The starting design is an 85-residue helical minibinder that lays its first and third helices against a bacterial SpoU-type tRNA/rRNA methyltransferase. Every structure and outcome described here is a computational prediction, with nothing measured.

Target: MIVIAHHIRSLHNVGSIFRSCDVFGVEKLYLSGITGVPPRKEIAKVALGSEHRVVWEHVDEILELIGQLRIDGYRIVALENGVGAQPIDVLEKWEQVVLILGNEVEGIAPAILDQCDARVEIAMPGRKQSLNVSVATGIALFALTRRPG

Starting binder: MSKEEYQAMLQILKILKKELKEILSGGKLSPEDIKKAEEIFREIIRIVMEIGKSGMSSEELDDLLNQLHEALLRFGELVKKAENN

In silico complex, binder last:
């Protein structure tokens, strides 16, 4: 499992994403675009040391990264609600997944979505708006890394 | 609750049940950590059942989802601990 945190605005959310990646054994976390990187006090306050355990890297060009990961055999999945999004359990049998997280306000740009093999969402009762990205990431990583046997 | 929402909740509970069974059968955690895992499992069930209730405000739902996220992290730490032992 690989995670790409693209255009994450909040350093609090970055720290929370690090913590989820650490707990669920994410192979690598890419921080792309405007996403802040360690060391930052606000990241460290929330990440609680996970920023030192998770293998991470900043990248400038997300589309180039996606292309390389596809060559390496990964399937590319966008975590985003909306038209065309599927429930996360459709990935139950997928191996070598890259999970792309998007901007808290604008989501994931169409050019990136066009490169994805699937769009998945965390459906919640009575909620039409997107979940906080860090919360959605934690739930998604739990479901994808701890699949039913 | 919609069919999709119901399936998402069932998926979470199914995974938790599997992981708890493995922890209990593996002998890799202390009795104290096993007790914690069982308590967290019951807490997650309670939270999922509360999320399924109608009439909830957006703020109440956000609070429950934050609680769910934290409980999943605490449970995952125990699973990781069991796997490393």

The binder's helix 1 runs along the target's P87, its A123–P125 loop, F142 and its R146–G149 tail. Helix 3 covers the target's helical stretches R19–F24 and V135–F142, and forms salt bridges around the edges. Each trial makes one change to the binder and is compared with the baseline, the best design so far, which is initially the starting design.

## Trial 1: H69D

Is H69D expected to increase the binder's affinity for the target? No, a decrease is expected. In mid-helix 3, H69 hydrogen-bonds to the target's S20 and rests against V135 and G138. The variant has no reliable docked position. Aspartate probably falls short of these partners and puts a charge in a sheltered spot.

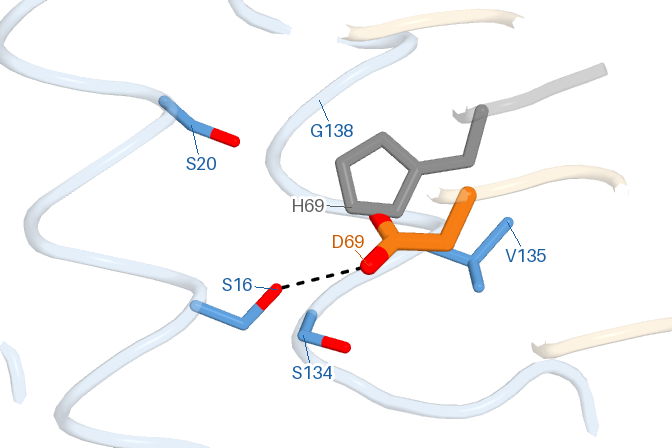
H69D near the target's S20, V135 and G138, with the old side chain gray, the new one orange and target residues blue. Only one of the repeated predictions is pictured each time, with dashes for its possible hydrogen bonds; some don't hold up in repeat predictions, and the text doesn't count them.

## Trial 2: E83L

Is the E83L variant a poorer binder than the baseline? Yes, it is predicted to be poorer. E83, at the end of helix 3, forms a salt bridge with the target's R146. Leucine has no charge to offer, which may explain why the complex becomes uncertain.

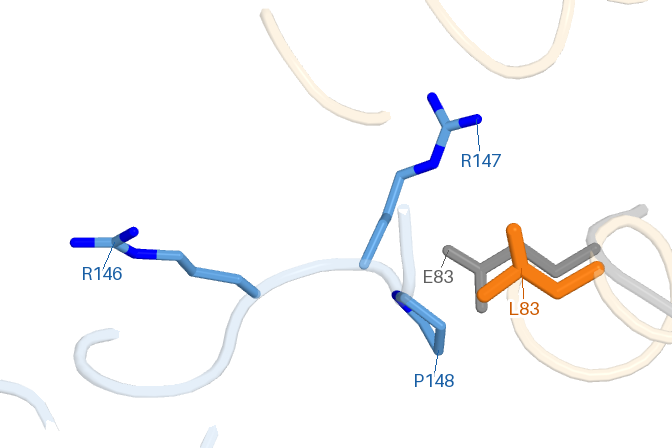
E83L beside the target's R146, R147 and P148.

## Trial 3: I12V

Does I12V favor binding or disfavor it? The prediction disfavors it. I12, on helix 1, only grazes the target's I139 and F142, yet with valine no placement is convincing. Removing a methyl group may loosen the hydrophobic packing, though such light contacts explain little.

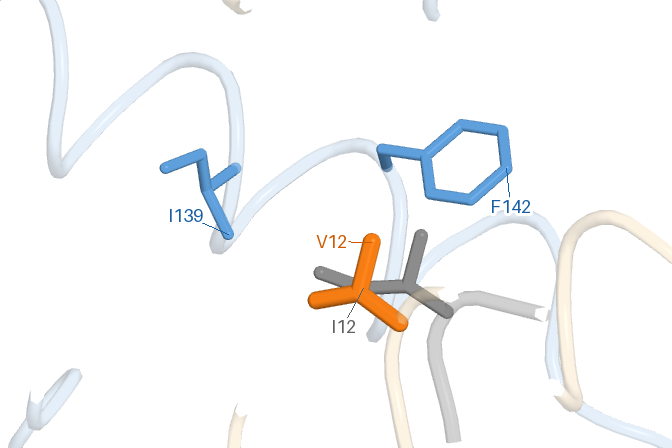
I12V facing the target's I139 and F142.

## Trial 4: H69G

Is the H69G variant worth pursuing for binding? No, it is predicted to bind worse, with no settled pose. Glycine removes the ring that reaches the target's S20, V135 and G138. As with aspartate, that space is probably left unfilled, and glycine may also weaken the helix.

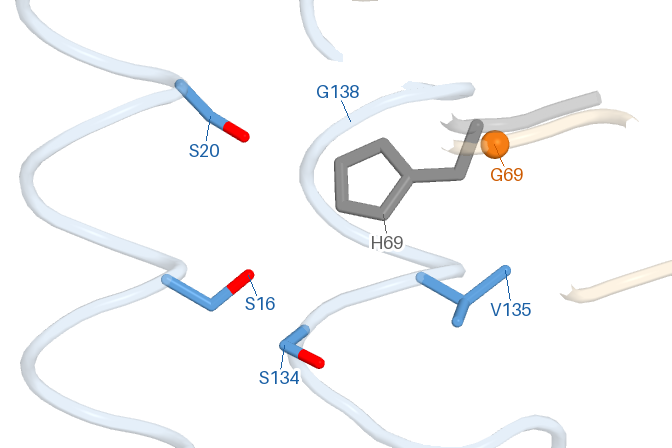
H69G opposite the target's S20, V135 and G138.

## Trial 5: K18Q

Should K18Q raise affinity? No, a drop is expected. K18, on helix 1, lies against P148 and G149 at the target's tail. With the shorter, neutral glutamine, the docking is unresolved. Lysine's reach or charge may suit this chain end.

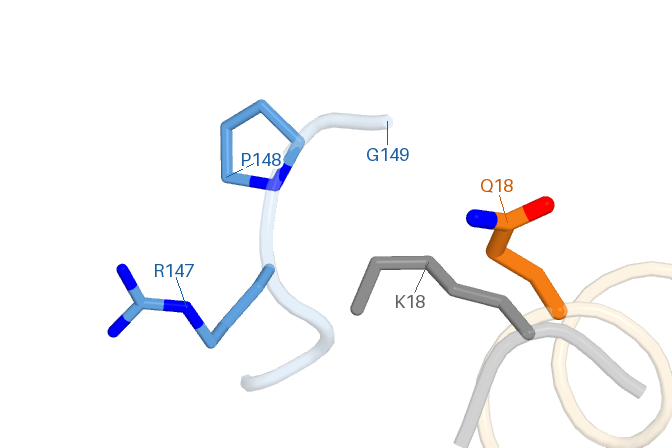
K18Q alongside the target's R147, P148 and G149.

## Trial 6: L73I

Does the L73I variant bind less well than the baseline? Yes, according to the prediction, which finds no dependable pose. L73, on helix 3, nestles among the target's R19, S20, V23 and F24. Isoleucine is equally large but branches nearer the backbone, so shape seems to matter here.

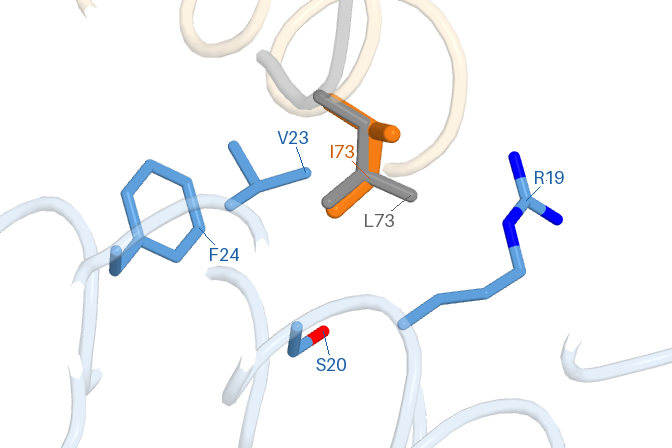
L73I among the target's R19, S20, V23 and F24.

## Trial 7: E70Q

Does E70Q help binding or hinder it? It is predicted to hinder it. E70, on helix 3, pairs with the target's R19. Glutamine keeps the shape but drops the charge, and the binder's position becomes doubtful, suggesting that the salt bridge helps hold it.

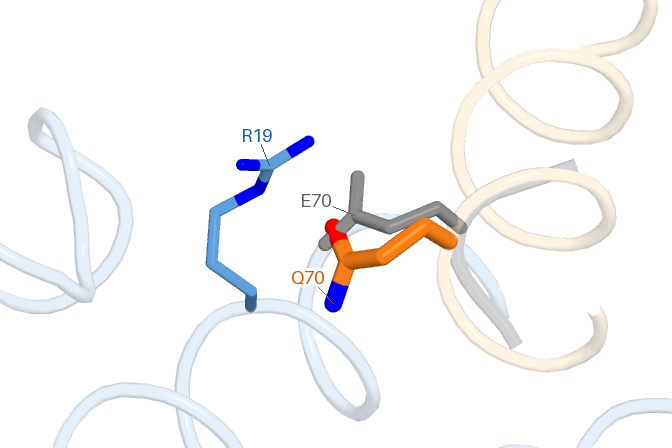
E70Q next to the target's R19.

## Trial 8: D62W

Is D62W worth keeping for binding? No, weaker binding is expected, and no clear complex emerges. D62, early in helix 3, forms a salt bridge with R127 in a target loop. Tryptophan both removes the charge and adds bulk, and either could be responsible.

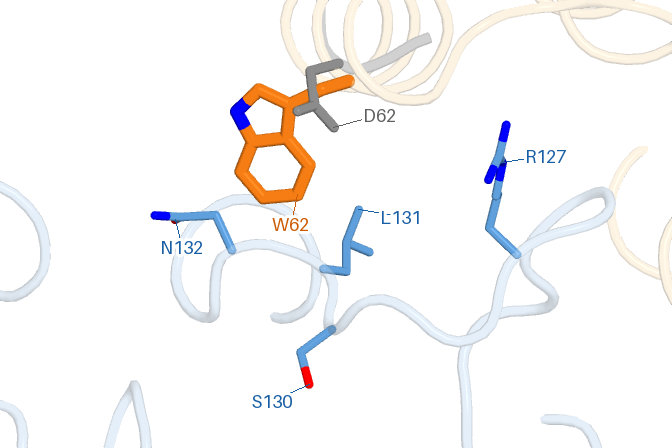
D62W near the target's R127 and L131.

## Trial 9: L73Y

Is L73Y expected to strengthen binding? No, it is expected to weaken it, leaving the pose undetermined. Tyrosine puts a large ring and a hydroxyl where leucine meets the target's R19, S20, V23 and F24. Together with isoleucine, this suggests a site closely fitted to leucine.

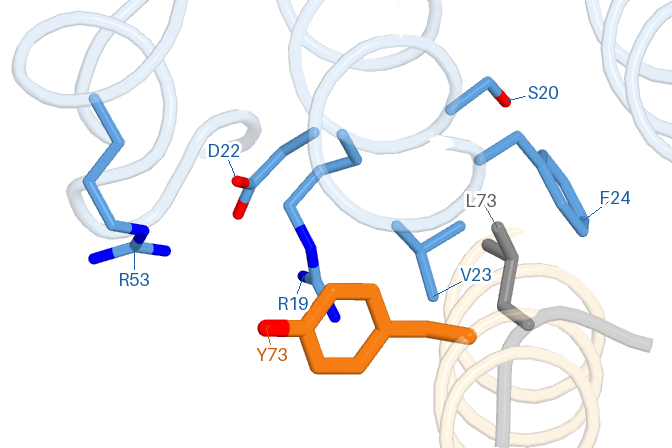
L73Y by the target's R19, S20, V23 and F24.

## Trial 10: E5A

Is the E5A variant a poorer binder than the baseline? No, it is predicted to be a far better one. E5, near the start of helix 1, presses on the target's A123, M124 and P125, while alanine only brushes them. The binder's Y6 now meets the target's P125, Q7 meets P87 and I12 packs against I139, although I51 leaves P125.

Glutamate had no charged partner on this nonpolar loop, so a small, helix-friendly residue plausibly lets helix 1 settle more comfortably. E5A joins the baseline.

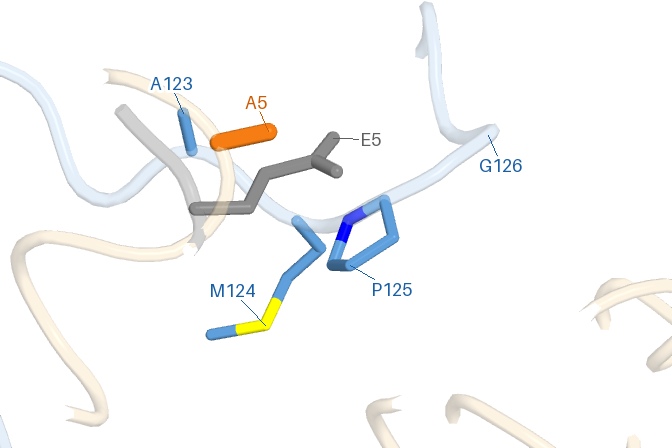
E5A against the target's A123, M124 and P125.

## Trial 11: L65F

Does L65F favor binding or disfavor it? The prediction strongly disfavors it. L65, on helix 3, sits against the target's M124 and L131. Phenylalanine keeps L131 but trades M124 for P125 and I139. On helix 1, A5 moves onto the target's M124, while Y6, Q7 and M9 lose their contacts with P125, P87 and M124 respectively. The larger ring seems to disturb the neighboring helix's fit.

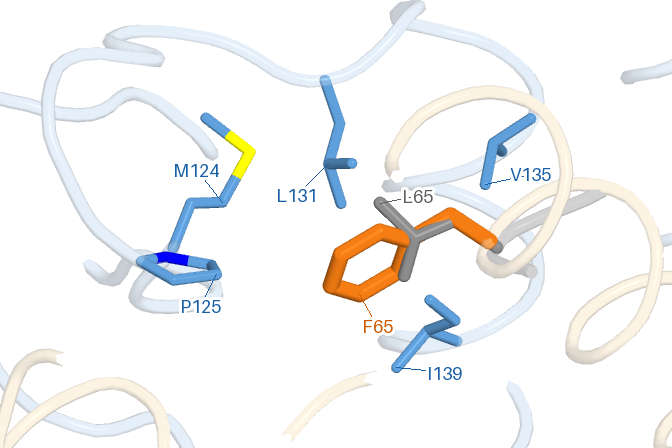
L65F amid the target's M124, P125, L131 and I139.

## Trial 12: L72M

Is the L72M variant worth pursuing? No, it is predicted to bind far worse. Leucine and methionine at this helix 3 position both touch the target's I139 and F142, so the immediate partners do not explain the result. Helix 1 shifts, however: M1 and A5 lean on the target's P125, while Y6 loses P125, Q7 loses P87 and I12 loses F142. Leucine's branched shape may support the packing better than a flexible chain.

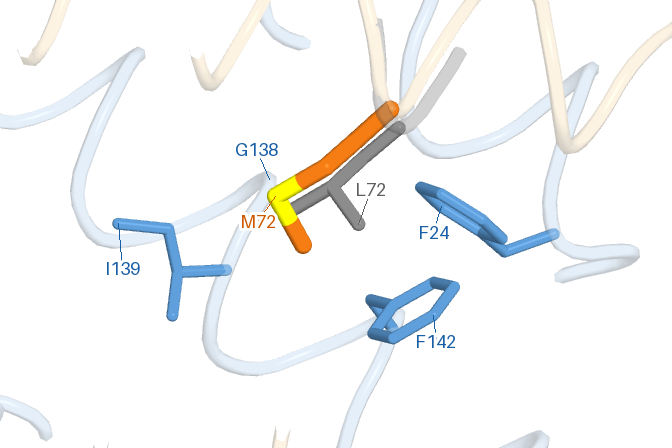
L72M facing the target's I139 and F142.

## Trial 13: L61F

Is L61F expected to increase affinity? No, a decrease is expected. L61, early in helix 3, lies along the target's R127, whereas phenylalanine contacts M124. The binder's D62 loses its salt bridge to R127, and helix 1 again touches the loop through M1 and A5, giving up the Y6 and Q7 contacts. Leucine may help hold the arginine where D62 can reach it.

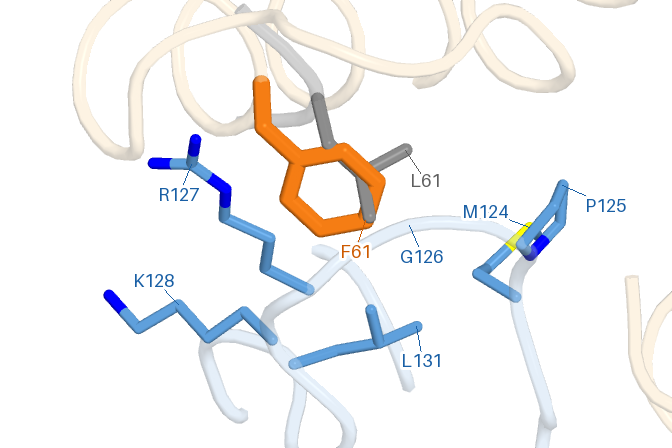
L61F beside the target's M124 and R127.

## Trial 14: L72K

Is the L72K variant a weaker binder than the baseline? Yes, it is predicted to be far weaker, with no trustworthy pose. Lysine brings a charge to the hydrophobic patch of the target's I139 and F142, probably at a high cost. Like methionine, it also lacks leucine's branch.

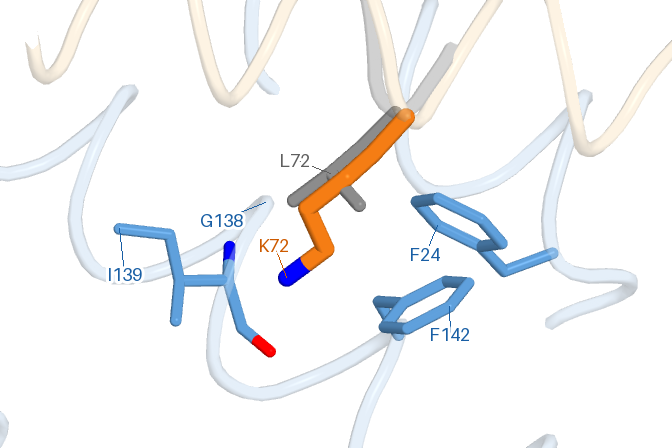
L72K near the target's I139 and F142, with the variant laid onto the earlier design's pose.

## Trial 15: E83Q

Does E83Q work for binding or against it? Heavily against it, in the prediction. The salt bridge to the target's R146 disappears, and glutamine finds no lasting partner. The binder's Y6, Q7 and I12 also lose contacts as M1 and A5 move onto the target's loop. Since both leucine and glutamine fare worse, the negative charge appears to be what counts.

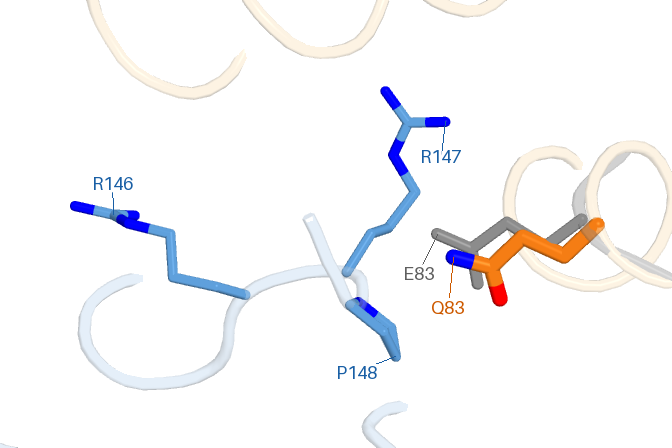
E83Q close to the target's R146.

## Trial 16: H69S

Does H69S merit pursuing for binding? No, far worse binding is expected, and the binder cannot be placed with confidence. Serine can hydrogen-bond, but is probably too short to span the target's S20, V135 and G138. Aspartate, glycine and serine all point to a need for histidine's size and reach.

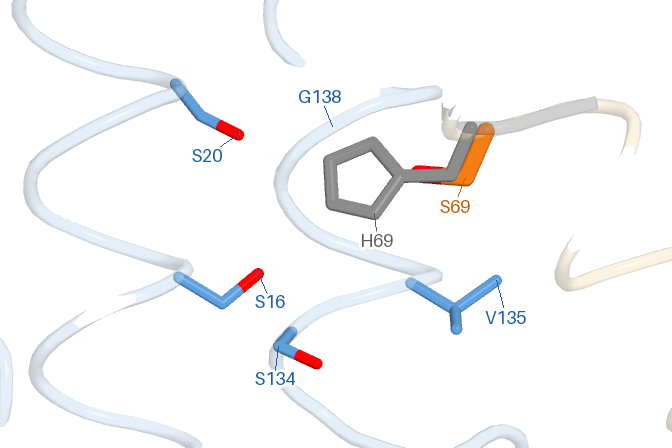
H69S across from the target's S20, V135 and G138.

## Trial 17: Q7R

Is Q7R expected to increase affinity? Yes, an increase is expected. Q7, on helix 1, rests against the target's P87 and D89. Arginine keeps the P87 contact and forms a salt bridge with D89, the likely source of the gain. Q7R joins the baseline.

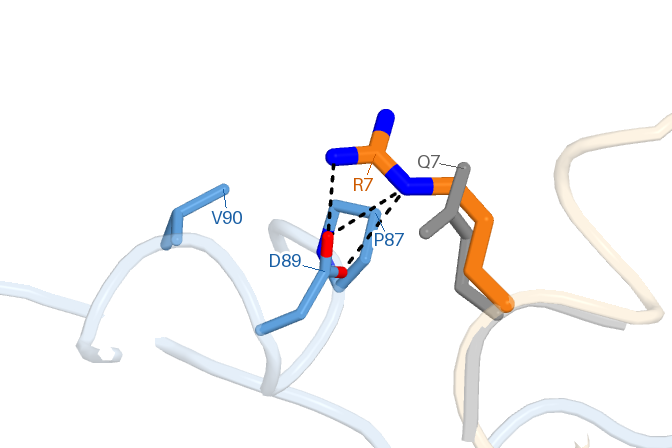
Q7R beside the target's P87 and D89.

## What the target wants

The best design carries E5A and Q7R. It has a confidently modelled interface and is predicted to bind far better than the start.

Final binder: MSKEAYRAMLQILKILKKELKEILSGGKLSPEDIKKAEEIFREIIRIVMEIGKSGMSSEELDDLLNQLHEALLRFGELVKKAENN

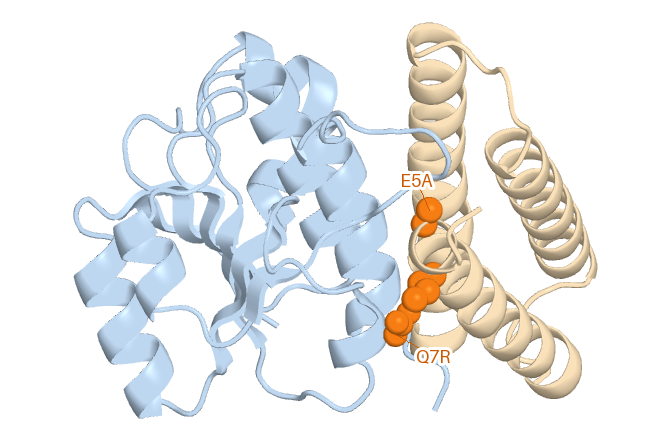
The final complex, with the target pale blue, the binder pale orange and the changed side chains as orange spheres.

The predictions favor a closely fitted center on helix 3: leucine at 65 against the target's M124 and L131, at 72 against I139 and F142, and at 73 against V23 and F24, with histidine at 69 reaching S20. Leucine also suits position 61, beside the target's R127. On helix 1, they favor a small, uncharged residue at 5, isoleucine at 12 and lysine at 18. The binder's I15 and L16 also cover F142, but were not varied.

Around the rim, the predictions favor complementary charges: the binder's D62, E70 and E83 opposite the target's R127, R19 and R146, and its R7 opposite D89. They disfavor neutralizing those acids, shrinking H69, replacing the leucines with aromatic rings, and placing a charge at 72. Even conservative swaps call for caution, although the starting design lost its pose so readily that the trials made on it say little about which contacts matter most.